# A helical minibinder against elongation factor P

The target is elongation factor P from Tropheryma whipplei, and the starting design is a 69-residue binder with two helices joined by a loop.

Target sequence: MASTSDIRNGVVLNINGQLNTVIEFQHVKPGKGGAFVRTKLKNILTGKVVDKTFNAGASVVLENVDRRDCTYLYRDADSFVFMDLADYDQIRLTASQVASAANYLSDNQKVVIATHNNAPLYVDLPPSVVLAVTHTEPGVQADRSTGGTKPATLETGYQIQVPLFITVGTRIRVDTRTGAYIGKA

Starting design: SEEALEQLETLLEEMRKSMEQAQERFELLKRMAARGEADAEIFENFFEDMMEEAQEFMKQMRKILEKLQ

Folding the sequences together gives this model.
């Protein structure tokens, strides 16, 4: 049985059936009263960060969340299929588990898949990825109004705003958290 | 001509907007660098992109200025 003495940054706690990663912790021994552990916890599925305090020595439930290095293989209706790079096992995620990461997945894209009890939870992308532009308007004459950017469709089907000099076939680096154009690759 | 002057005003406004977008990209790169997610190559590419964009605006400006002569 685990206790507050086992709390470290990066461990995963099960609290009321929800998985939370410890992102900060502090053992506190006040001059009066009992010792306690302050934590900042990030909910693995929602990303919400909360503060939680535990009495020192209280029981906690630790969970094992495996993070697997994978590569994206293909999409199948509402499923995304990945391959674990260590054992070549195939891992299938639903569209909801992939969520917005779907906008940035090209063939063979390396990702990290988090699993719990061999069940997939979510996909982590690198902070940026390189994708090809498959459609965008040509840079046209001064009679257009663009706001300094124009829409471009990426090889994934996702549309972002790019500088006016970007052309079809250009490989560009895109921020996977915001969809922002970062630069040519 | 009147058409050329209107085109020059439009080009100038596009240049202003493009500069604002470049500044926003630079701010993003700084935040990425603070997180260890950007290296020198990304910054070098940013400045190369700025040069390419400036050259395109200069080319368009020269075409318009030829109409004023």

Helix 1 runs past the target's T146–T149 stretch toward Y181 and I182, the loop meets P127 and R177, and helix 2 lies against R173, F165 and K184. Throughout, residues numbered up to 69 are the binder's and higher numbers are the target's. All structures are computed models, and the binding outcomes are predicted from them rather than measured.

## The loop and nearby helix 2

The first candidate combines I42M and D49H. I42 rests against R173, while D49 touches F165 and K184 and hydrogen-bonds to Y181 and the K184 backbone. Predicted binding is weaker than for the starting design, and no reliable pose emerges. Histidine may disrupt the aspartate's hydrogen bonds, but the two mutations cannot be separated here.

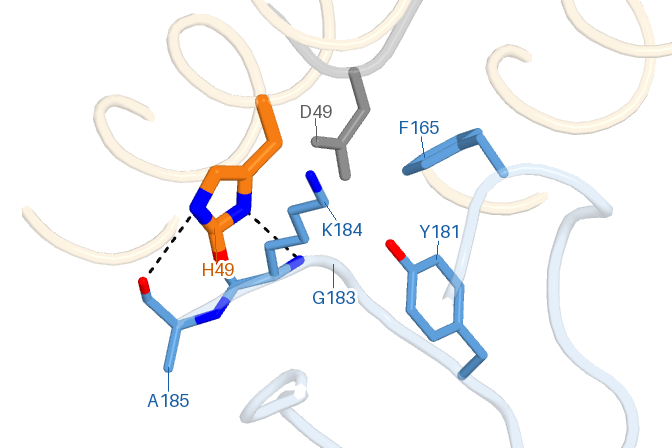
D49H near the target's F165, Y181 and K184, with the old side chain gray, the new one orange and target residues blue. These views use one predicted model apiece and draw its polar contacts as dashes; a bond that most other predictions lack is treated as absent in the text.

E37L replaces a loop glutamate that touches P127 and forms a salt bridge with R177. It is expected to reduce affinity, and the model finds no dependable placement for the binder. Leucine cannot pair with arginine, which is a likely cause.

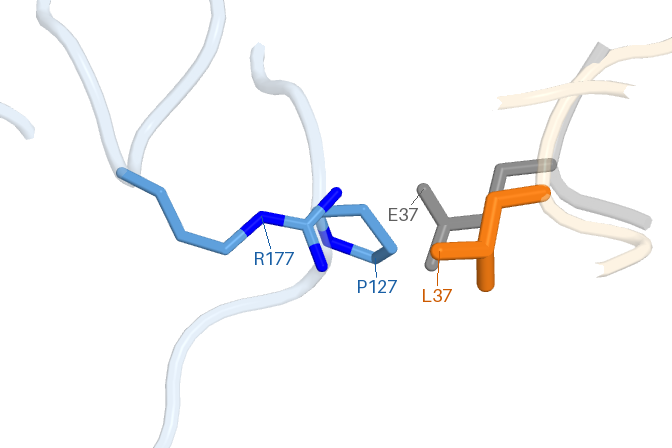
E37L beside the target's P127 and R177.

## Around V140 and T146

E14Q alters a helix 1 residue that hydrogen-bonds to the side chain and backbone of T146. Predicted binding is stronger, making this the best design so far. Q14 instead bonds to the Q141 backbone and touches L164, while I42 loses contact with R173. An amide can donate hydrogen bonds as well as accept them, which may suit this backbone-rich surface.

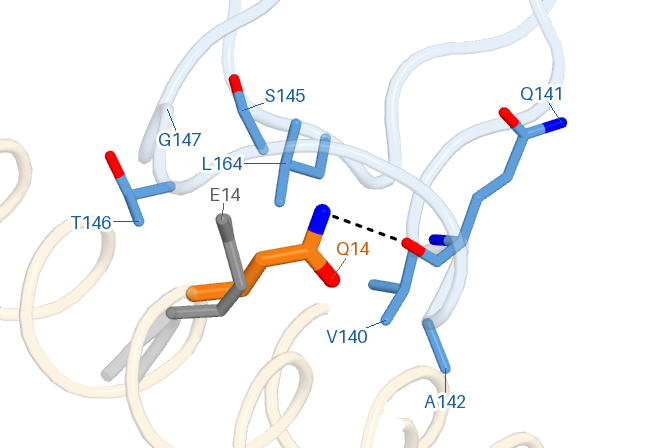
E14Q among the target's Q141, T146 and L164.

On helix 2, Q60 touches V140 and hydrogen-bonds to its backbone. Q60E is expected to enhance affinity and is carried forward. E60 still touches V140 but lacks the hydrogen bond, and D49 no longer rests against K184, so the contacts do not explain the gain.

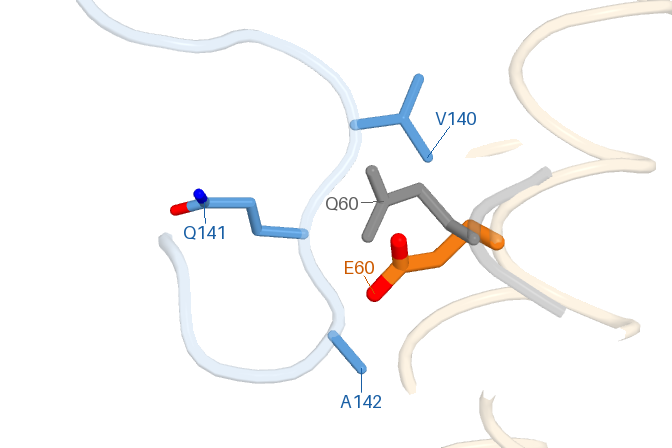
Q60E next to the target's V140, Q141 and A142.

## The central face around F165

E53S shortens a residue that lies against F165 and, in the best design so far, hydrogen-bonds to the L164 backbone. Predicted binding is about the same, so E53 stays. Serine keeps the F165 contact without the hydrogen bond, suggesting that the bond contributes little.

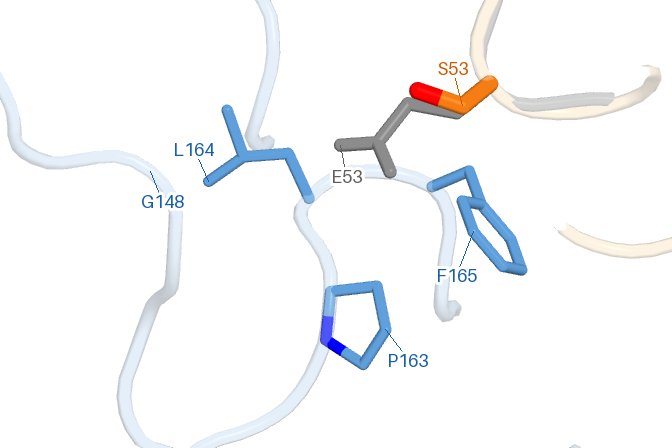
E53S near the target's L164 and F165.

The next candidate pairs K17E, at a lysine touching G147, with E53M, at that same glutamate beside L164 and F165. Expected affinity is essentially unchanged, and neither is kept. E17 still meets G147 and M53 meets F165; elsewhere, S18 bonds to the G148 backbone and R25 reaches I182. Neither site seems to need its original charge, although opposing effects could cancel.

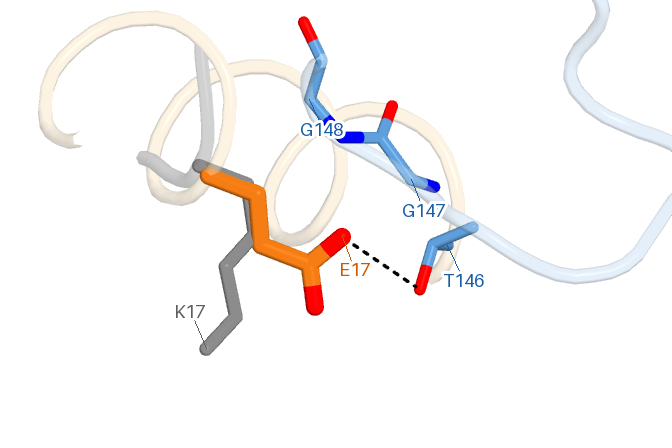
K17E alongside the target's T146, G147 and G148.

Q21H and I42M come together, with Q21 lying against G148 and T149 and I42 only grazing R173 and I182. Predicted binding is stronger, and both join the best design so far. H21 keeps the same neighbors and M42 settles against R173, while S18 bonds to the G148 backbone and L29 gains contact with I182. Flexible methionine may fit better along the arginine, but neither mutation can take sole credit. The result makes D49H the likelier problem in the first candidate.

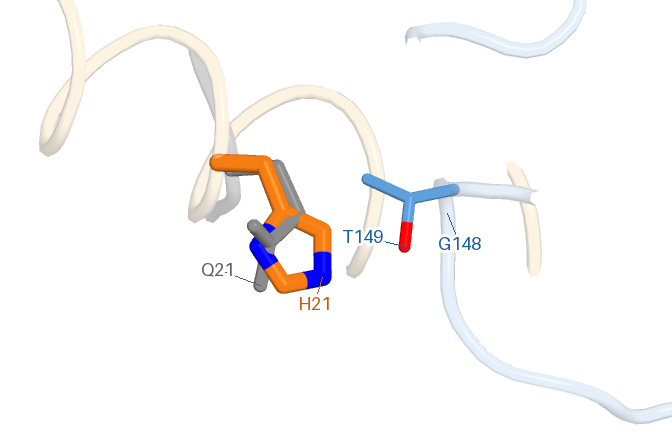
Q21H by the target's G148 and T149.

D49E lengthens the acid that touches F165 and K184 and bonds to Y181 and the K184 backbone. Predicted affinity holds level, and D49 is retained. Glutamate preserves the hydrogen bonds and lies against F165 and G183, probably enough for it to substitute, though the contacts just gained by S18, L29 and M42 disappear.

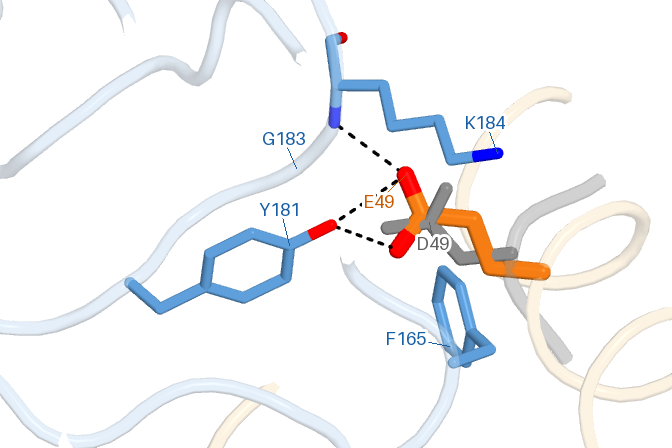
D49E among the target's F165, Y181, G183 and K184.

## The interface edges and the Y181 patch

T10I changes a residue early in helix 1 that touches A142 and R144. The candidate is predicted to bind about as well and is set aside. Isoleucine contacts only A142, so extra hydrophobicity seems to offer little at this edge.

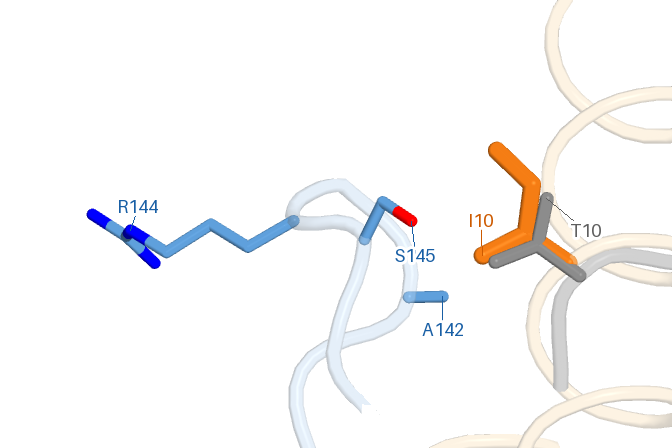
T10I near the target's A142 and R144.

E37Y is combined with D49E, altering both the loop's contact with P127 and R177 and the acid bonded to Y181 and K184. The pair is expected to reduce affinity. Y37 touches P127 but has no salt bridge, while E49 keeps its hydrogen bonds and the S18, L29 and M42 contacts again drop out. Since D49E alone is neutral, the lost loop charge is the likelier cause.

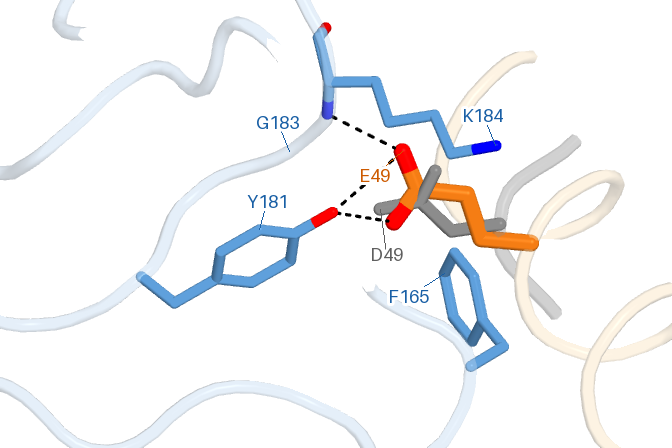
D49E with the target's F165, Y181 and K184.

R25F replaces an arginine lying against Y181, and the accompanying E37D shortens the glutamate that meets P127 and R177. Predicted binding is far weaker, with no trustworthy pose. Aspartate may be too short for the salt bridge, or the rigid phenyl ring may fit poorly; either or both could be responsible.

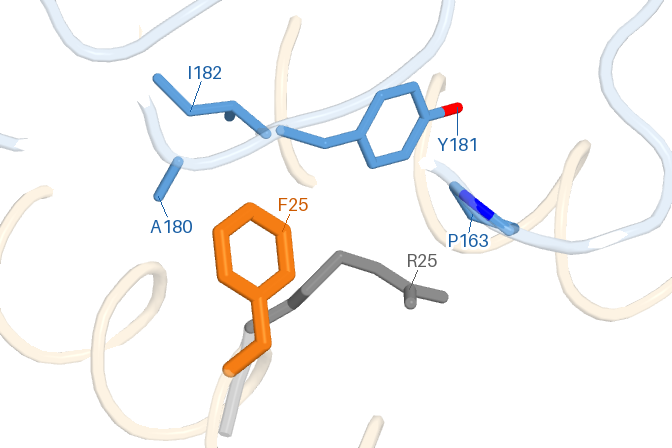
R25F, laid onto the earlier design's pose, near the target's Y181 and I182.

Another candidate carries R25I, again at the Y181 contact, and E56Y, at a glutamate touching F165. It is expected to enhance affinity and becomes the best design so far. I25 lies against Y181 and I182, while Y56 spans G139, V140, L164 and F165 and hydrogen-bonds to the V140 backbone. E13 reaches T146 and Q14 engages V140, as Q7 and T10 leave A142 and H21 leaves G148. Both new side chains plausibly cover hydrophobic surface better than the charged originals, though their shares are unknown.

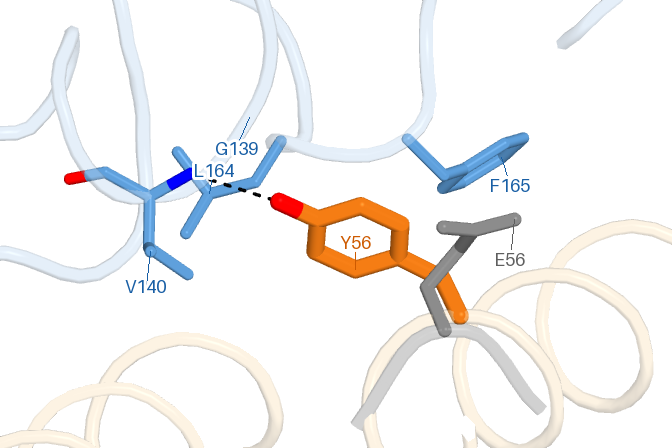
E56Y among the target's G139, V140, L164 and F165.

## The periphery and both ends of the interface

F47E puts a charge at a helix 2 position with no lasting target contact. Predicted binding is little changed, and F47 stays. E47 also makes no steady contact, which probably explains this, although Q14 trades its hydrogen bonds to V140 and D143 for contact with L164.

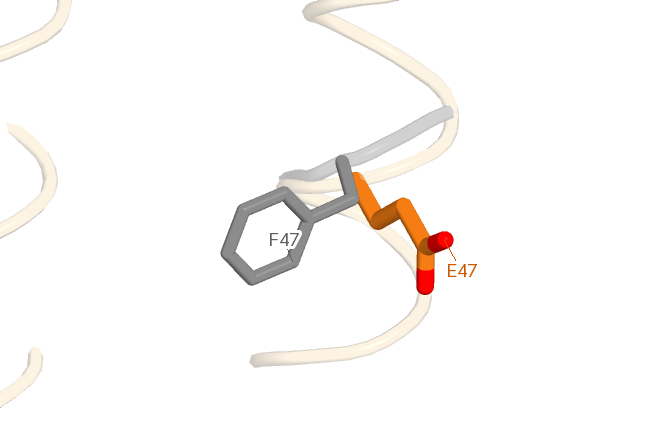
F47E, with no target residue close enough to draw.

A34K changes a residue late in helix 1 that also stands clear of the target. Expected affinity is similar, and the mutation is dropped. The lysine finds no partner, so its charge presumably has little effect.

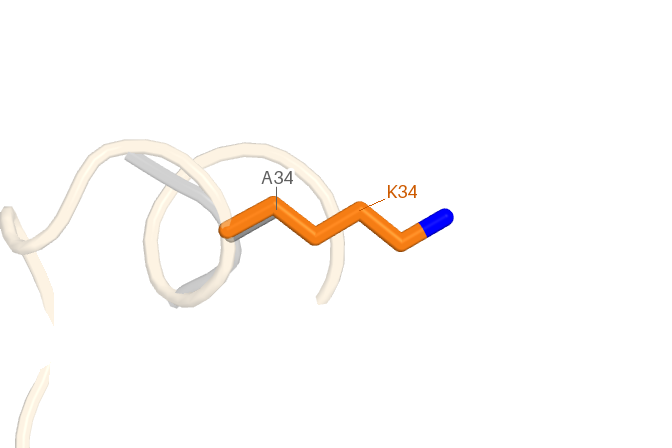
A34K, with no target residue within drawing range.

M32A and E60F alter residues resting against I182 and V140, respectively. Together they make predicted binding weaker. A32 no longer reaches the target, while F60 still touches V140; E13 loses T146 and Q14 loses V140. Removing methionine's cover of I182 is a plausible cause, but the bulky phenylalanine may also displace nearby contacts.

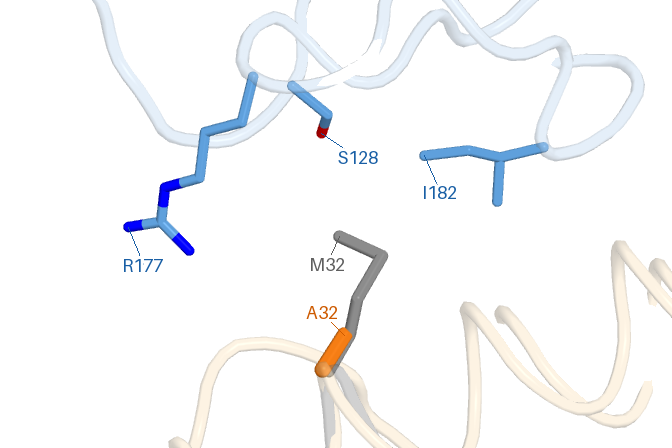
M32A near the target's S128, R177 and I182.

E53S returns at the F165 contact, now with E66K at a position that has no steady partner. Predicted affinity is comparable, and neither is adopted. S53 still touches F165 and K66 stays free, while Q14 and D49 lose hydrogen bonds and gain other contacts. Position 53 again appears tolerant.

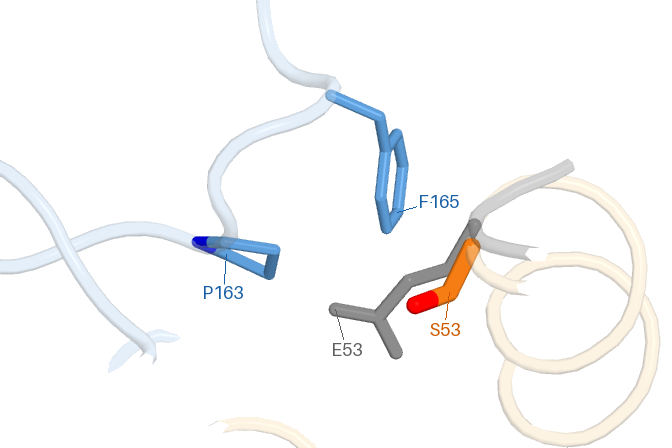
E53S beside the target's P163 and F165.

E37L is tried on the best design so far, where the glutamate still touches P127 and pairs with R177. Predicted binding is far weaker. L37 keeps the P127 contact but loses the salt bridge, and distant Q14 lets go of V140 and D143. As a lone mutation, it supports the inference that this ion pair helps position the binder.

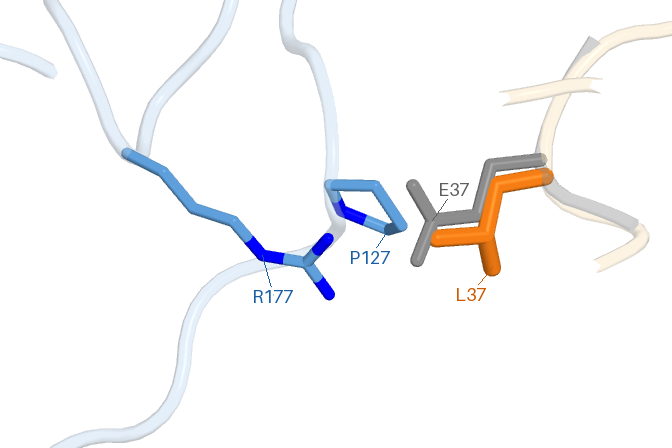
E37L with the target's P127 and R177.

## The resulting design

The overall best carries E14Q, Q21H, R25I, I42M, E56Y and Q60E. Its predicted binding is far stronger than the starting design's, and its interface is modeled with confidence.

Final design: SEEALEQLETLLEQMRKSMEHAQEIFELLKRMAARGEADAEMFENFFEDMMEEAQYFMKEMRKILEKLQ

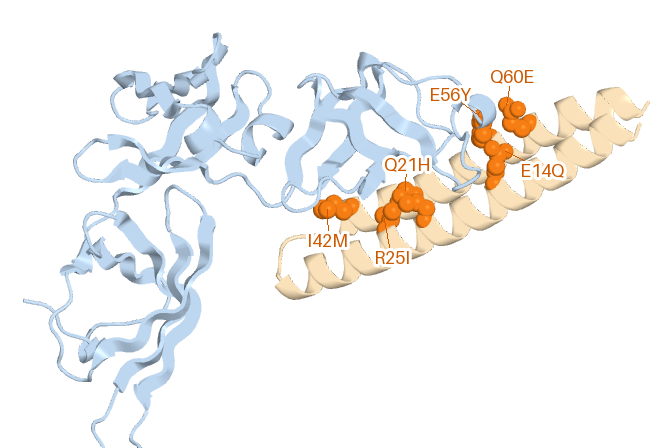
The whole final complex, with the target pale blue, the binder pale orange and side chains that differ from the start as orange spheres.

## What this target wants

The predictions favor glutamate at binder position 37, paired with the target's R177. Every candidate replacing it is predicted to bind more weakly, although only leucine is tested alone. Position 49 suits an acid, aspartate or glutamate, that hydrogen-bonds to Y181 and the K184 backbone.

Hydrophobic cover also appears favored: I25, L29 and M32 around the target's Y181 and I182, and Y56 across V140, L164 and F165. H21 by T149 and M42 against R173 belong to the best design, but like I25 and Y56 they are supported only as a pair. Single mutations favor glutamine at 14, near the target's V140–T146 stretch, and glutamate at 60, beside V140.

Positions 10, 17, 34, 47, 53 and 66 tolerate the substitutions tried without predicted gain. The predictions argue most clearly against removing the charge at 37, and more tentatively against D49H, R25F, M32A and E60F, each seen only alongside another mutation.